Changing a nanobody one residue at a time

The target is an N-terminal domain-containing protein from Lachnospiraceae.

Target sequence: MTNEQIIFNNRIDLMEKGILKGTGHTITVENEDGEKIQLEEPEQIHTYAGWKGLNRQVKRGEKSIATFMIWKHTTKKPKDKDEEPQESMFQTKAFWFTEAQTEAIAQ

Starting nanobody, numbered sequentially along its chain: EVQLVESGGGLVQPGGSLTLSCAASGFTSSNYVMAWYRQAPGKKRELVAFILRRRITYYMDSVKGRFTISRDNAKNSVYLQMNSLRAEDTAVYYCAAGPNIFSFRSWGQGTLVTVSS

Predicted starting complex, target first:
Amino acid sequence: MTNEQIIFNNRIDLMEKGILKGTGHTITVENEDGEKIQLEEPEQIHTYAGWKGLNRQVKRGEKSIATFMIWKHTTKKPKDKDEEPQESMFQTKAFWFTEAQTEAIAQ
Amino acid sequence: EVQLVESGGGLVQPGGSLTLSCAASGFTSSNYVMAWYRQAPGKKRELVAFILRRRITYYMDSVKGRFTISRDNAKNSVYLQMNSLRAEDTAVYYCAAGPNIFSFRSWGQGTLVTVSS
């Protein structure tokens, strides 16, 4: 699964649990068989850094609404000067917040 | 061994009703997304409905309001109630299970539904 699929699957699970709201809008997603599925879009979630990249910061005292693993890409320094840098993927825990838990960053 | 066994298919007249059943064994179906697919002769297999681990459901547009997916966790079973059947609902219906909505890994052998006068 891609990170986009992991995040979307968790948003769906959170909406089913009543932790995340639906937006009232329909989104189309595609499964591995190429089927196009129309579902109510769950609220967006981002990490603290993700919201900051959207010019929003998590309000003081807010707790993440979910924690789950996503893939991270890393490049390892070569042992030998003749070797290419090694690239690897690993899973790491991430903490997620809704827009309501954030505020716009002042200009 | 993981198994999904469908039953309840048959011949029905247009406007009629059928209930399909899917008995799961070798795993706890309540931990999975459960789905019904169908494949008509000469057509690509298509997703009909699924039910998430709790109660959120999805239906393809052409069956919405006519079909209802449900599960009975005590019987480790999933059902498809099909009402107001039409000729275009004629297909082999497959039960499927997966860890998420993007991928279904376990499949039944299918049960034939024929809607004809």

All structures here are computed, and all effects on binding are predictions drawn from those structures rather than measurements.

Mutant 1. In the binder's CDR2 loop, Ile56 packs against Met15 and Glu16 of a target helix and makes a backbone hydrogen bond to Glu16. What does I56V do?

Prediction: The change is expected to reduce affinity, so the starting design remains the template, the best design so far on which each mutant is built. The mutant has no reliable modelled position on the target. Valine is one carbon shorter and may fit the helix less well.

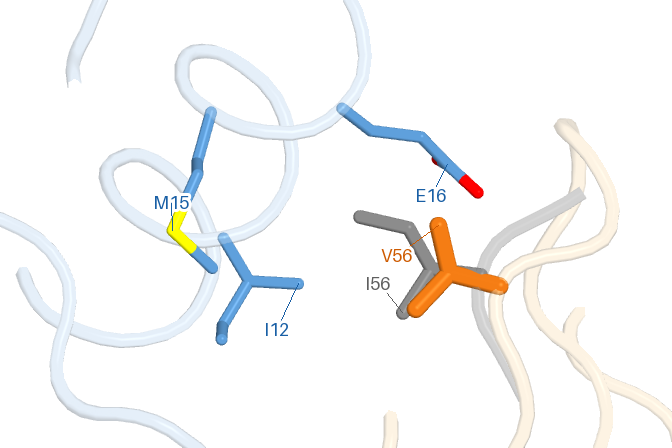
I56V near target Ile12, Met15 and Glu16, with the old side chain gray, the new one orange and target residues blue. Here and below, any dashes link polar atoms that lie close in one sampled model; only those that persist from model to model count as bonds in the text.

Mutant 2. What if I56N puts a polar amide in place of the same isoleucine, beside target Met15 and Glu16?

Prediction: This mutant comes out behind the template, and its contacts are uncertain. Asparagine lacks isoleucine's branch next to the backbone, at the beta carbon, so shape may matter here as well as polarity.

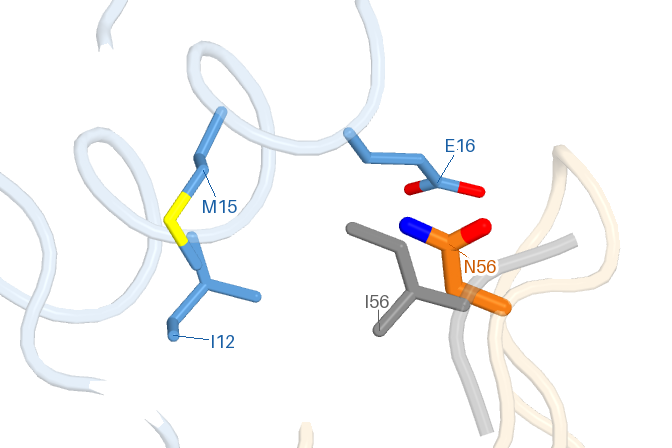
I56N beside target Ile12, Met15 and Glu16.

Mutant 3. In the binder's CDR3 loop, Phe102 lies against target Gln5, Phe8 and Val29, and its backbone hydrogen-bonds to that of target Glu32. How does F102M fare?

Prediction: Affinity is expected to fall, and no dependable pose emerges. Methionine is still hydrophobic, but its flexible chain probably substitutes poorly for a flat, rigid ring.

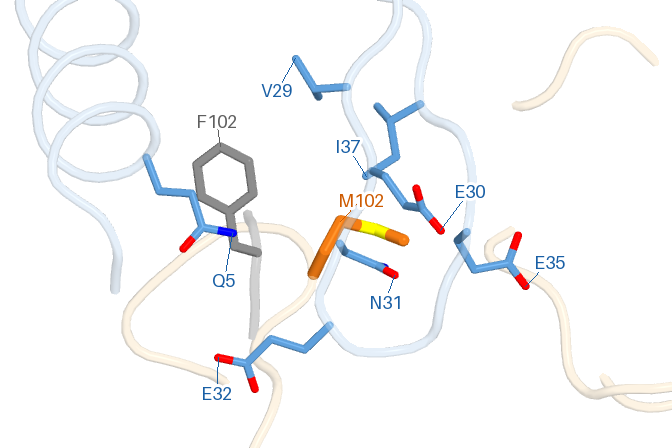
F102M laid onto the template's pose, with target residues including Gln5, Val29 and Glu32.

Mutant 4. I56T swaps the binder's isoleucine against target Met15 and Glu16 for a smaller, beta-branched residue bearing a hydroxyl. What follows?

Prediction: The mutant comes out about level, and the template keeps Ile56. Thr56 retains the packing and backbone hydrogen bond with Glu16 but loses Met15, while binder Leu52 loses its contact with target Ile12. Those two contacts thus seem dispensable here. The contacts do not explain why threonine is tolerated when the similarly shaped valine is not.

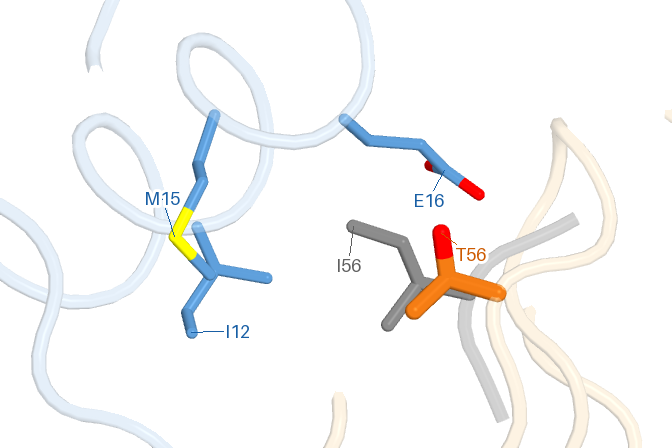
I56T with target Ile12, Met15 and Glu16.

Mutant 5. F102K puts a positively charged chain where the binder's ring meets target Gln5, Phe8 and Val29. What is the effect?

Prediction: The change is expected to reduce affinity greatly. The complex cannot be modelled with confidence, but the likely costs are losing the ring and bringing a charge, which prefers water, against a partly nonpolar surface.

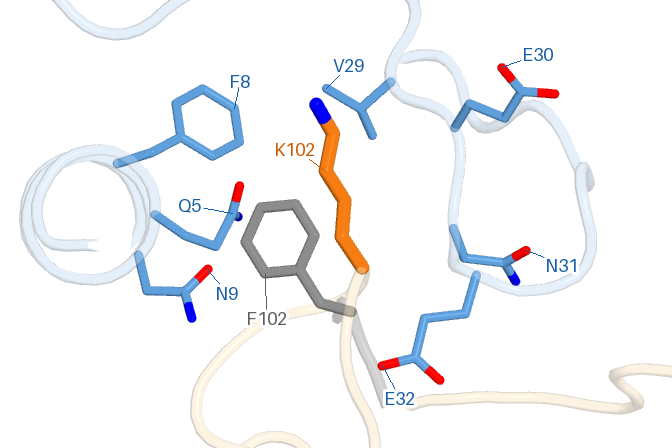
F102K among target residues including Gln5, Phe8, Val29 and Glu32.

Mutant 6. Binder Ile101, in CDR3, rests on target Phe8. Does I101L, which only moves a branch along the side chain, make a difference?

Prediction: It comes out behind the template, with no trustworthy pose. Size and hydrophobicity hardly change, which suggests that isoleucine's shape matters, either against Phe8 or within the loop.

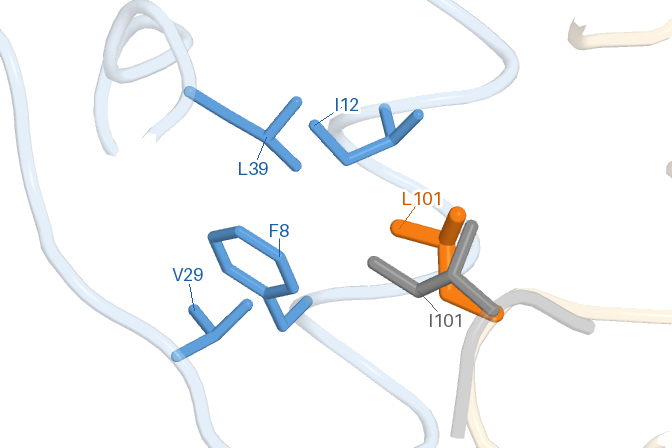
I101L near target Phe8, Ile12, Val29 and Leu39.

Mutant 7. F102Y adds a hydroxyl to the binder ring that touches target Gln5, Phe8 and Val29. How does it compare?

Prediction: The change is expected to enhance affinity greatly, and this mutant becomes the template. Tyr102 keeps Gln5, Val29 and the backbone bond with target Glu32, and now packs against target Met1 instead of Phe8. A plausible reason is that tyrosine preserves the aromatic surface while its polar tip extends the fit toward the target's N terminus.

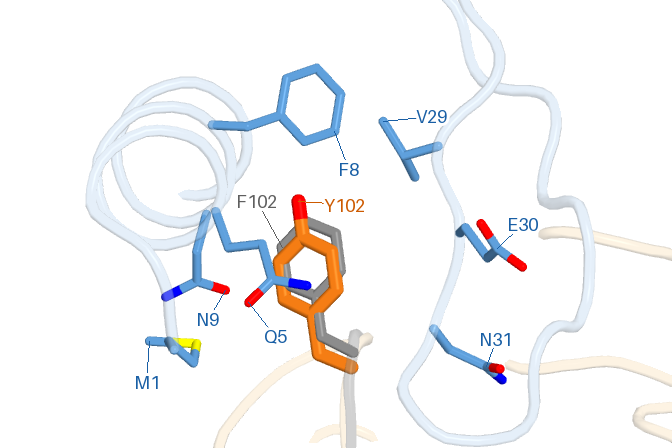
F102Y with target residues including Met1, Gln5, Phe8 and Val29.

Mutant 8. Binder Arg55, in CDR2, meets the target only through a backbone hydrogen bond to Glu16. What happens with R55Y?

Prediction: The mutant comes out ahead, so the template now carries both F102Y and R55Y. Tyr55 keeps the hydrogen bond and also packs against Glu16, although binder Leu47 stops packing against target Glu35. The ring may help by covering the nonpolar stem of the glutamate, with which arginine formed no salt bridge despite its opposite charge.

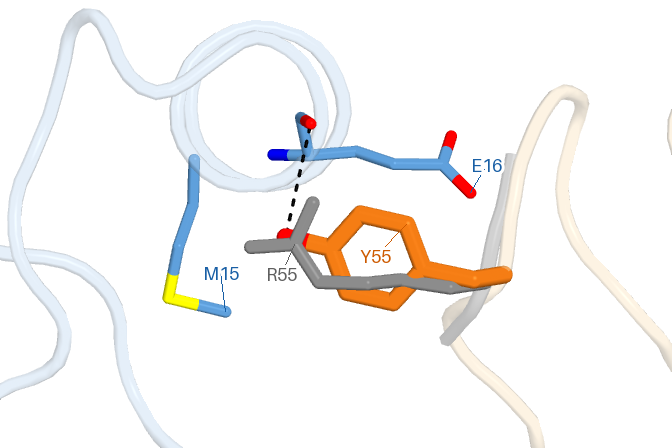
R55Y beside target Met15 and Glu16.

Mutant 9. Binder Ile56 still sits against target Met15 and Glu16. What does the long, positive side chain of I56R do there?

Prediction: It is expected to reduce affinity. Arg56 keeps both packing contacts and the backbone hydrogen bond, and adds a salt bridge to target Glu40, so the contacts alone do not account for the result. Restraining a flexible side chain and stripping water from its charge may cost more than the bridge returns.

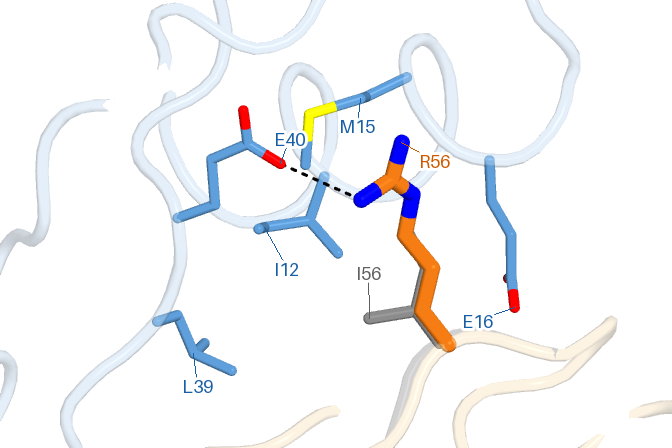
I56R with target Ile12, Met15, Glu16, Leu39 and Glu40.

Mutant 10. Binder Thr57, in CDR2, only grazes target Leu39. What comes of trimming it with T57A?

Prediction: The mutant falls far behind the template and cannot be placed reliably on the target. So faint a contact does not explain so large a loss. Threonine may instead support the local backbone, holding binder Ile56 and Tyr58 in position.

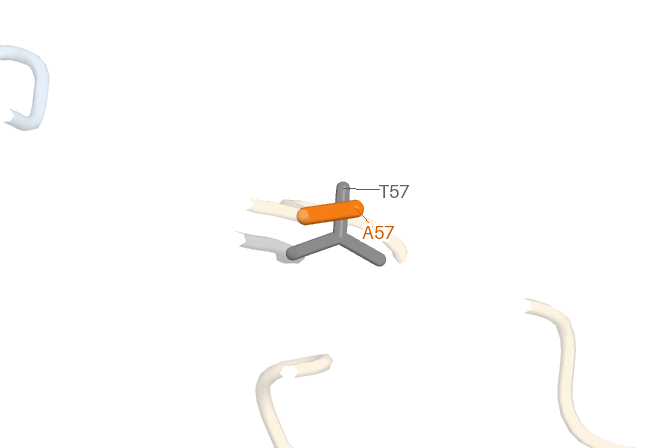
T57A, with no target residue close enough to be drawn.

Mutant 11. I56N is now made on the template containing Tyr55 and Tyr102, again replacing the side chain against target Met15 and Glu16. How does it fare in this setting?

Prediction: A large drop in affinity is expected. Asn56 merely brushes Glu16. Binder Tyr55 loses its packing there too, and binder Tyr58 loses its contacts with target Lys36 and Ile37, although binder Tyr37 gains a hydrogen bond to target Asn31. Position 56 appears to help seat this whole stretch of CDR2.

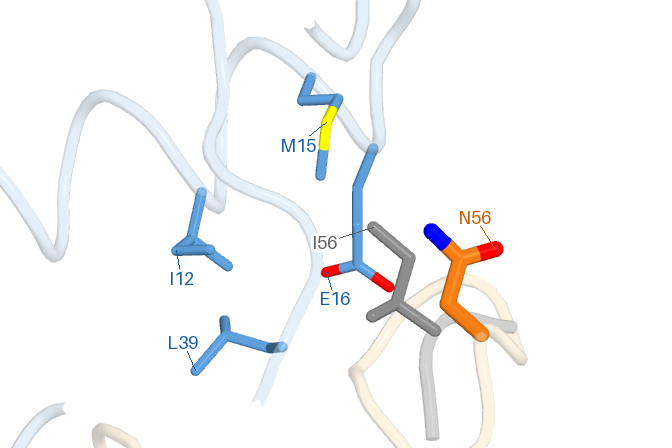
I56N near target Ile12, Met15, Glu16 and Leu39.

Mutant 12. Binder Tyr58, in CDR2, reaches a target strand, hydrogen-bonding to the backbone of Lys36 and packing against Ile37. What does Y58L do?

Prediction: It comes out far behind, and its arrangement on the target is unresolved. Leucine has no hydroxyl for the hydrogen bond and a shorter reach, so it probably cannot do both of tyrosine's jobs.

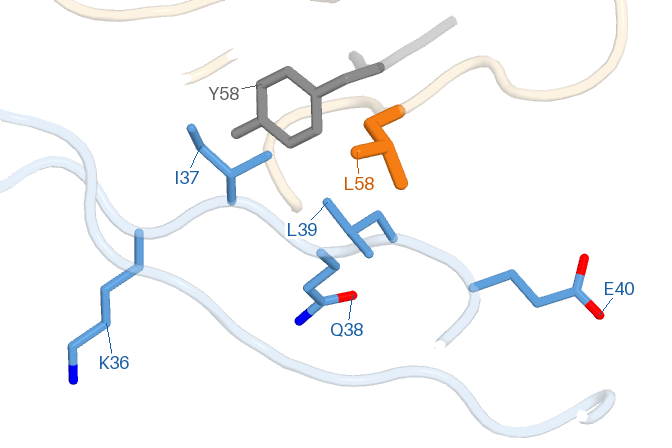
Y58L alongside target Lys36, Ile37, Gln38, Leu39 and Glu40.

Mutant 13. Binder Arg105, in CDR3, forms a salt bridge with target Glu32 in the starting design but has only a marginal contact with it in the template. What is the effect of R105N?

Prediction: Affinity is expected to stay about the same, and the template keeps Arg105. Asn105 makes no consistent contact with the target, which suggests that this position contributes little to the present interface.

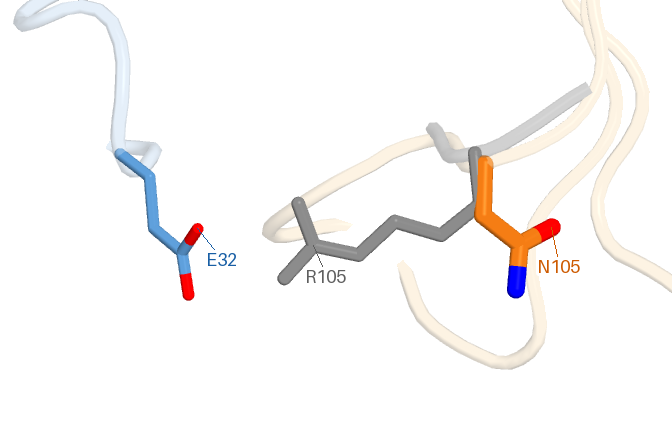
R105N with target Glu32.

Mutant 14. Binder Tyr102 packs against target Met1, Gln5 and Val29. What happens when Y102N exchanges it for a small polar residue?

Prediction: The change is expected to reduce affinity sharply, and modelling yields no convincing complex. Asparagine can form hydrogen bonds, but it presumably lacks the surface to span these target residues.

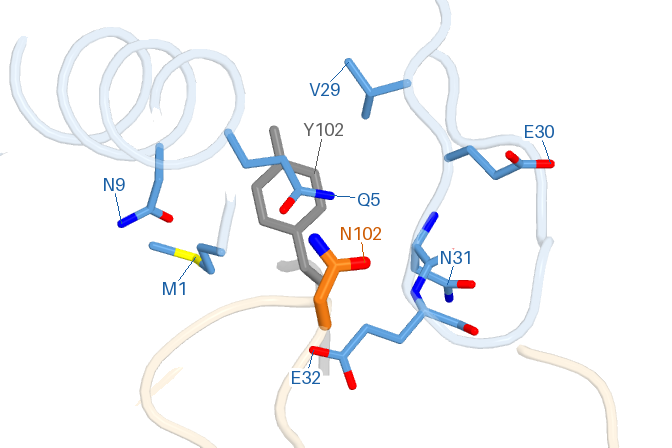
Y102N laid onto the template's pose, with target residues including Met1, Gln5, Val29 and Glu32.

Mutant 15. Binder Ser103, in CDR3, sits against target Glu32. How does S103D compare with the template?

Prediction: The mutant comes out far behind. Its contacts cannot be established, but aspartate would put a negative charge beside Glu32, in a target loop that also holds Asp33. Repulsion is a likely cause.

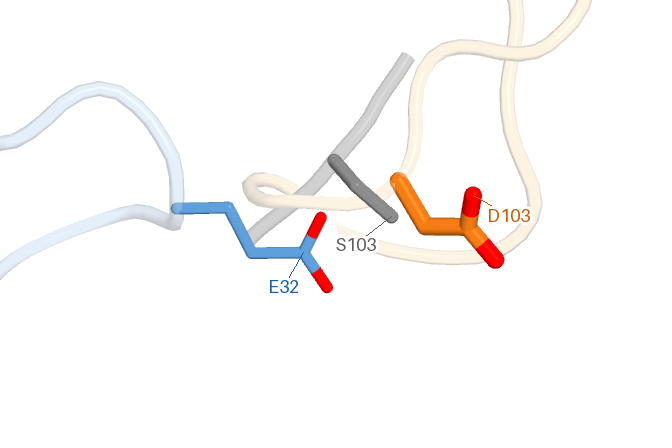
S103D laid onto the template's pose, with target Glu32.

Mutant 16. Binder Leu52, in CDR2, packs against Ile12 and Glu16 on the target helix. What does the switch to its isomer, L52I, bring?

Prediction: Affinity is expected to be much reduced, and no pose is well supported. Branching nearer the backbone may crowd the loop or spoil its fit to the helix, even though the side chain is equally large.

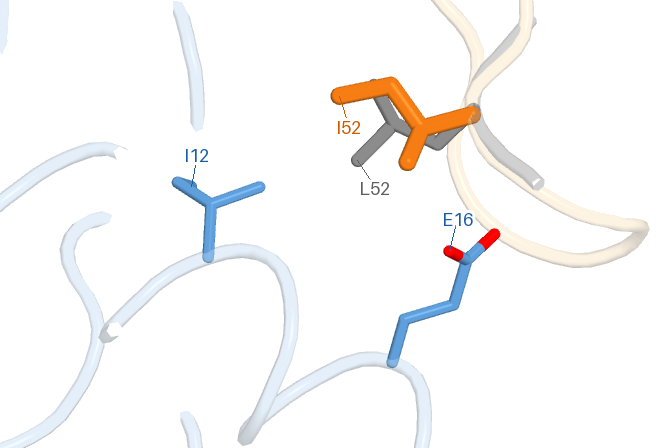
L52I laid onto the template's pose, with target Ile12 and Glu16.

Mutant 17. Y102L puts a branched hydrophobic side chain where the binder's tyrosine meets target Met1, Gln5 and Val29. What is the result?

Prediction: The mutant ends up far behind the template. Leu102 keeps the backbone bond with target Glu32 but trades those packing partners for target Asn31. Binder Tyr37 gains hydrogen bonds to target Asn31 and Asp33, and binder Leu47 regains packing with target Glu35. However, binder Phe50 and Ser103 lose their packing with target Leu39 and Glu32 respectively, and binder Ile56 loses its backbone bond to target Glu16. Without the ring, the binder seems to shift into a poorer fit.

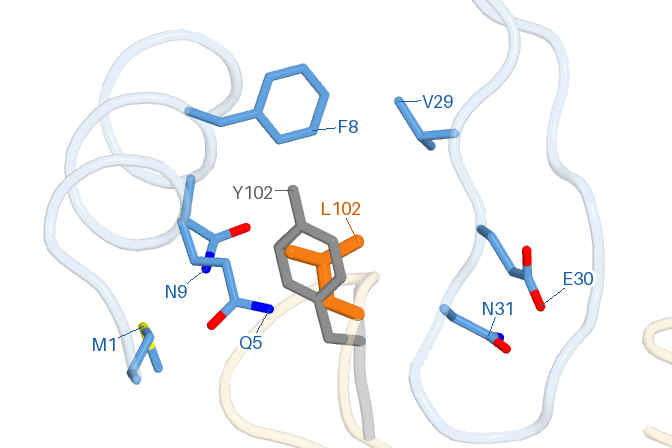
Y102L among target residues including Met1, Gln5, Val29 and Asn31.

The best design overall is mutant 8, which carries R55Y and F102Y. It comes out far ahead of the starting nanobody in the prediction, and its interface is modelled with confidence.

Final sequence: EVQLVESGGGLVQPGGSLTLSCAASGFTSSNYVMAWYRQAPGKKRELVAFILRRYITYYMDSVKGRFTISRDNAKNSVYLQMNSLRAEDTAVYYCAAGPNIYSFRSWGQGTLVTVSS

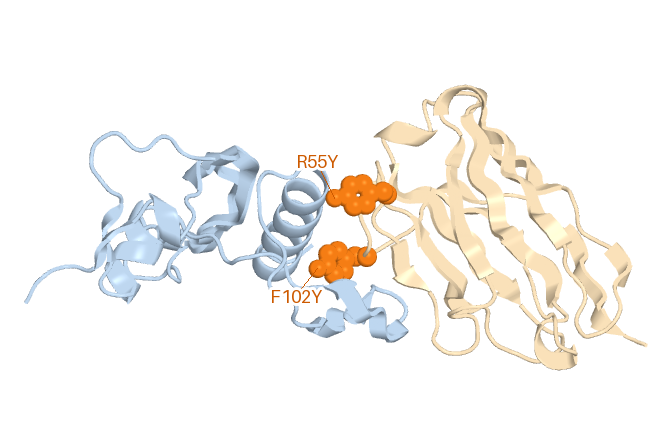
The whole final complex, with the target pale blue, the binder pale orange and the changed side chains, Tyr55 and Tyr102, as orange spheres.

The predictions favor a binder that holds this target with both CDR2 and CDR3. In CDR3, they favor an aromatic ring at 102, preferably tyrosine, lying against target Met1, Gln5 and Val29 while its backbone bonds to Glu32. Beside it, they favor isoleucine at 101 against target Phe8, and the small, neutral serine at 103 against target Glu32. Position 105 accepts either arginine or asparagine.

In CDR2, the favored arrangement surrounds target Glu16 with packing and backbone hydrogen bonds, using leucine at 52, tyrosine at 55 and isoleucine at 56, where threonine does about as well in the starting design. Binder Thr57 is worth keeping despite its slight contact, as is Tyr58 against the target strand. Binder Leu47, Phe50, Arg53, Arg54 and Asn100 also touch the target in the final model, with Arg53 forming a salt bridge to target Asp13, but no mutant tests them.

The predictions argue against removing the rings at binder positions 58 and 102, placing a negative charge at 103, trimming 57 to alanine, or using valine, asparagine or arginine at 56. They also warn against treating leucine and isoleucine as interchangeable at 52 and 101, where side-chain shape appears to matter.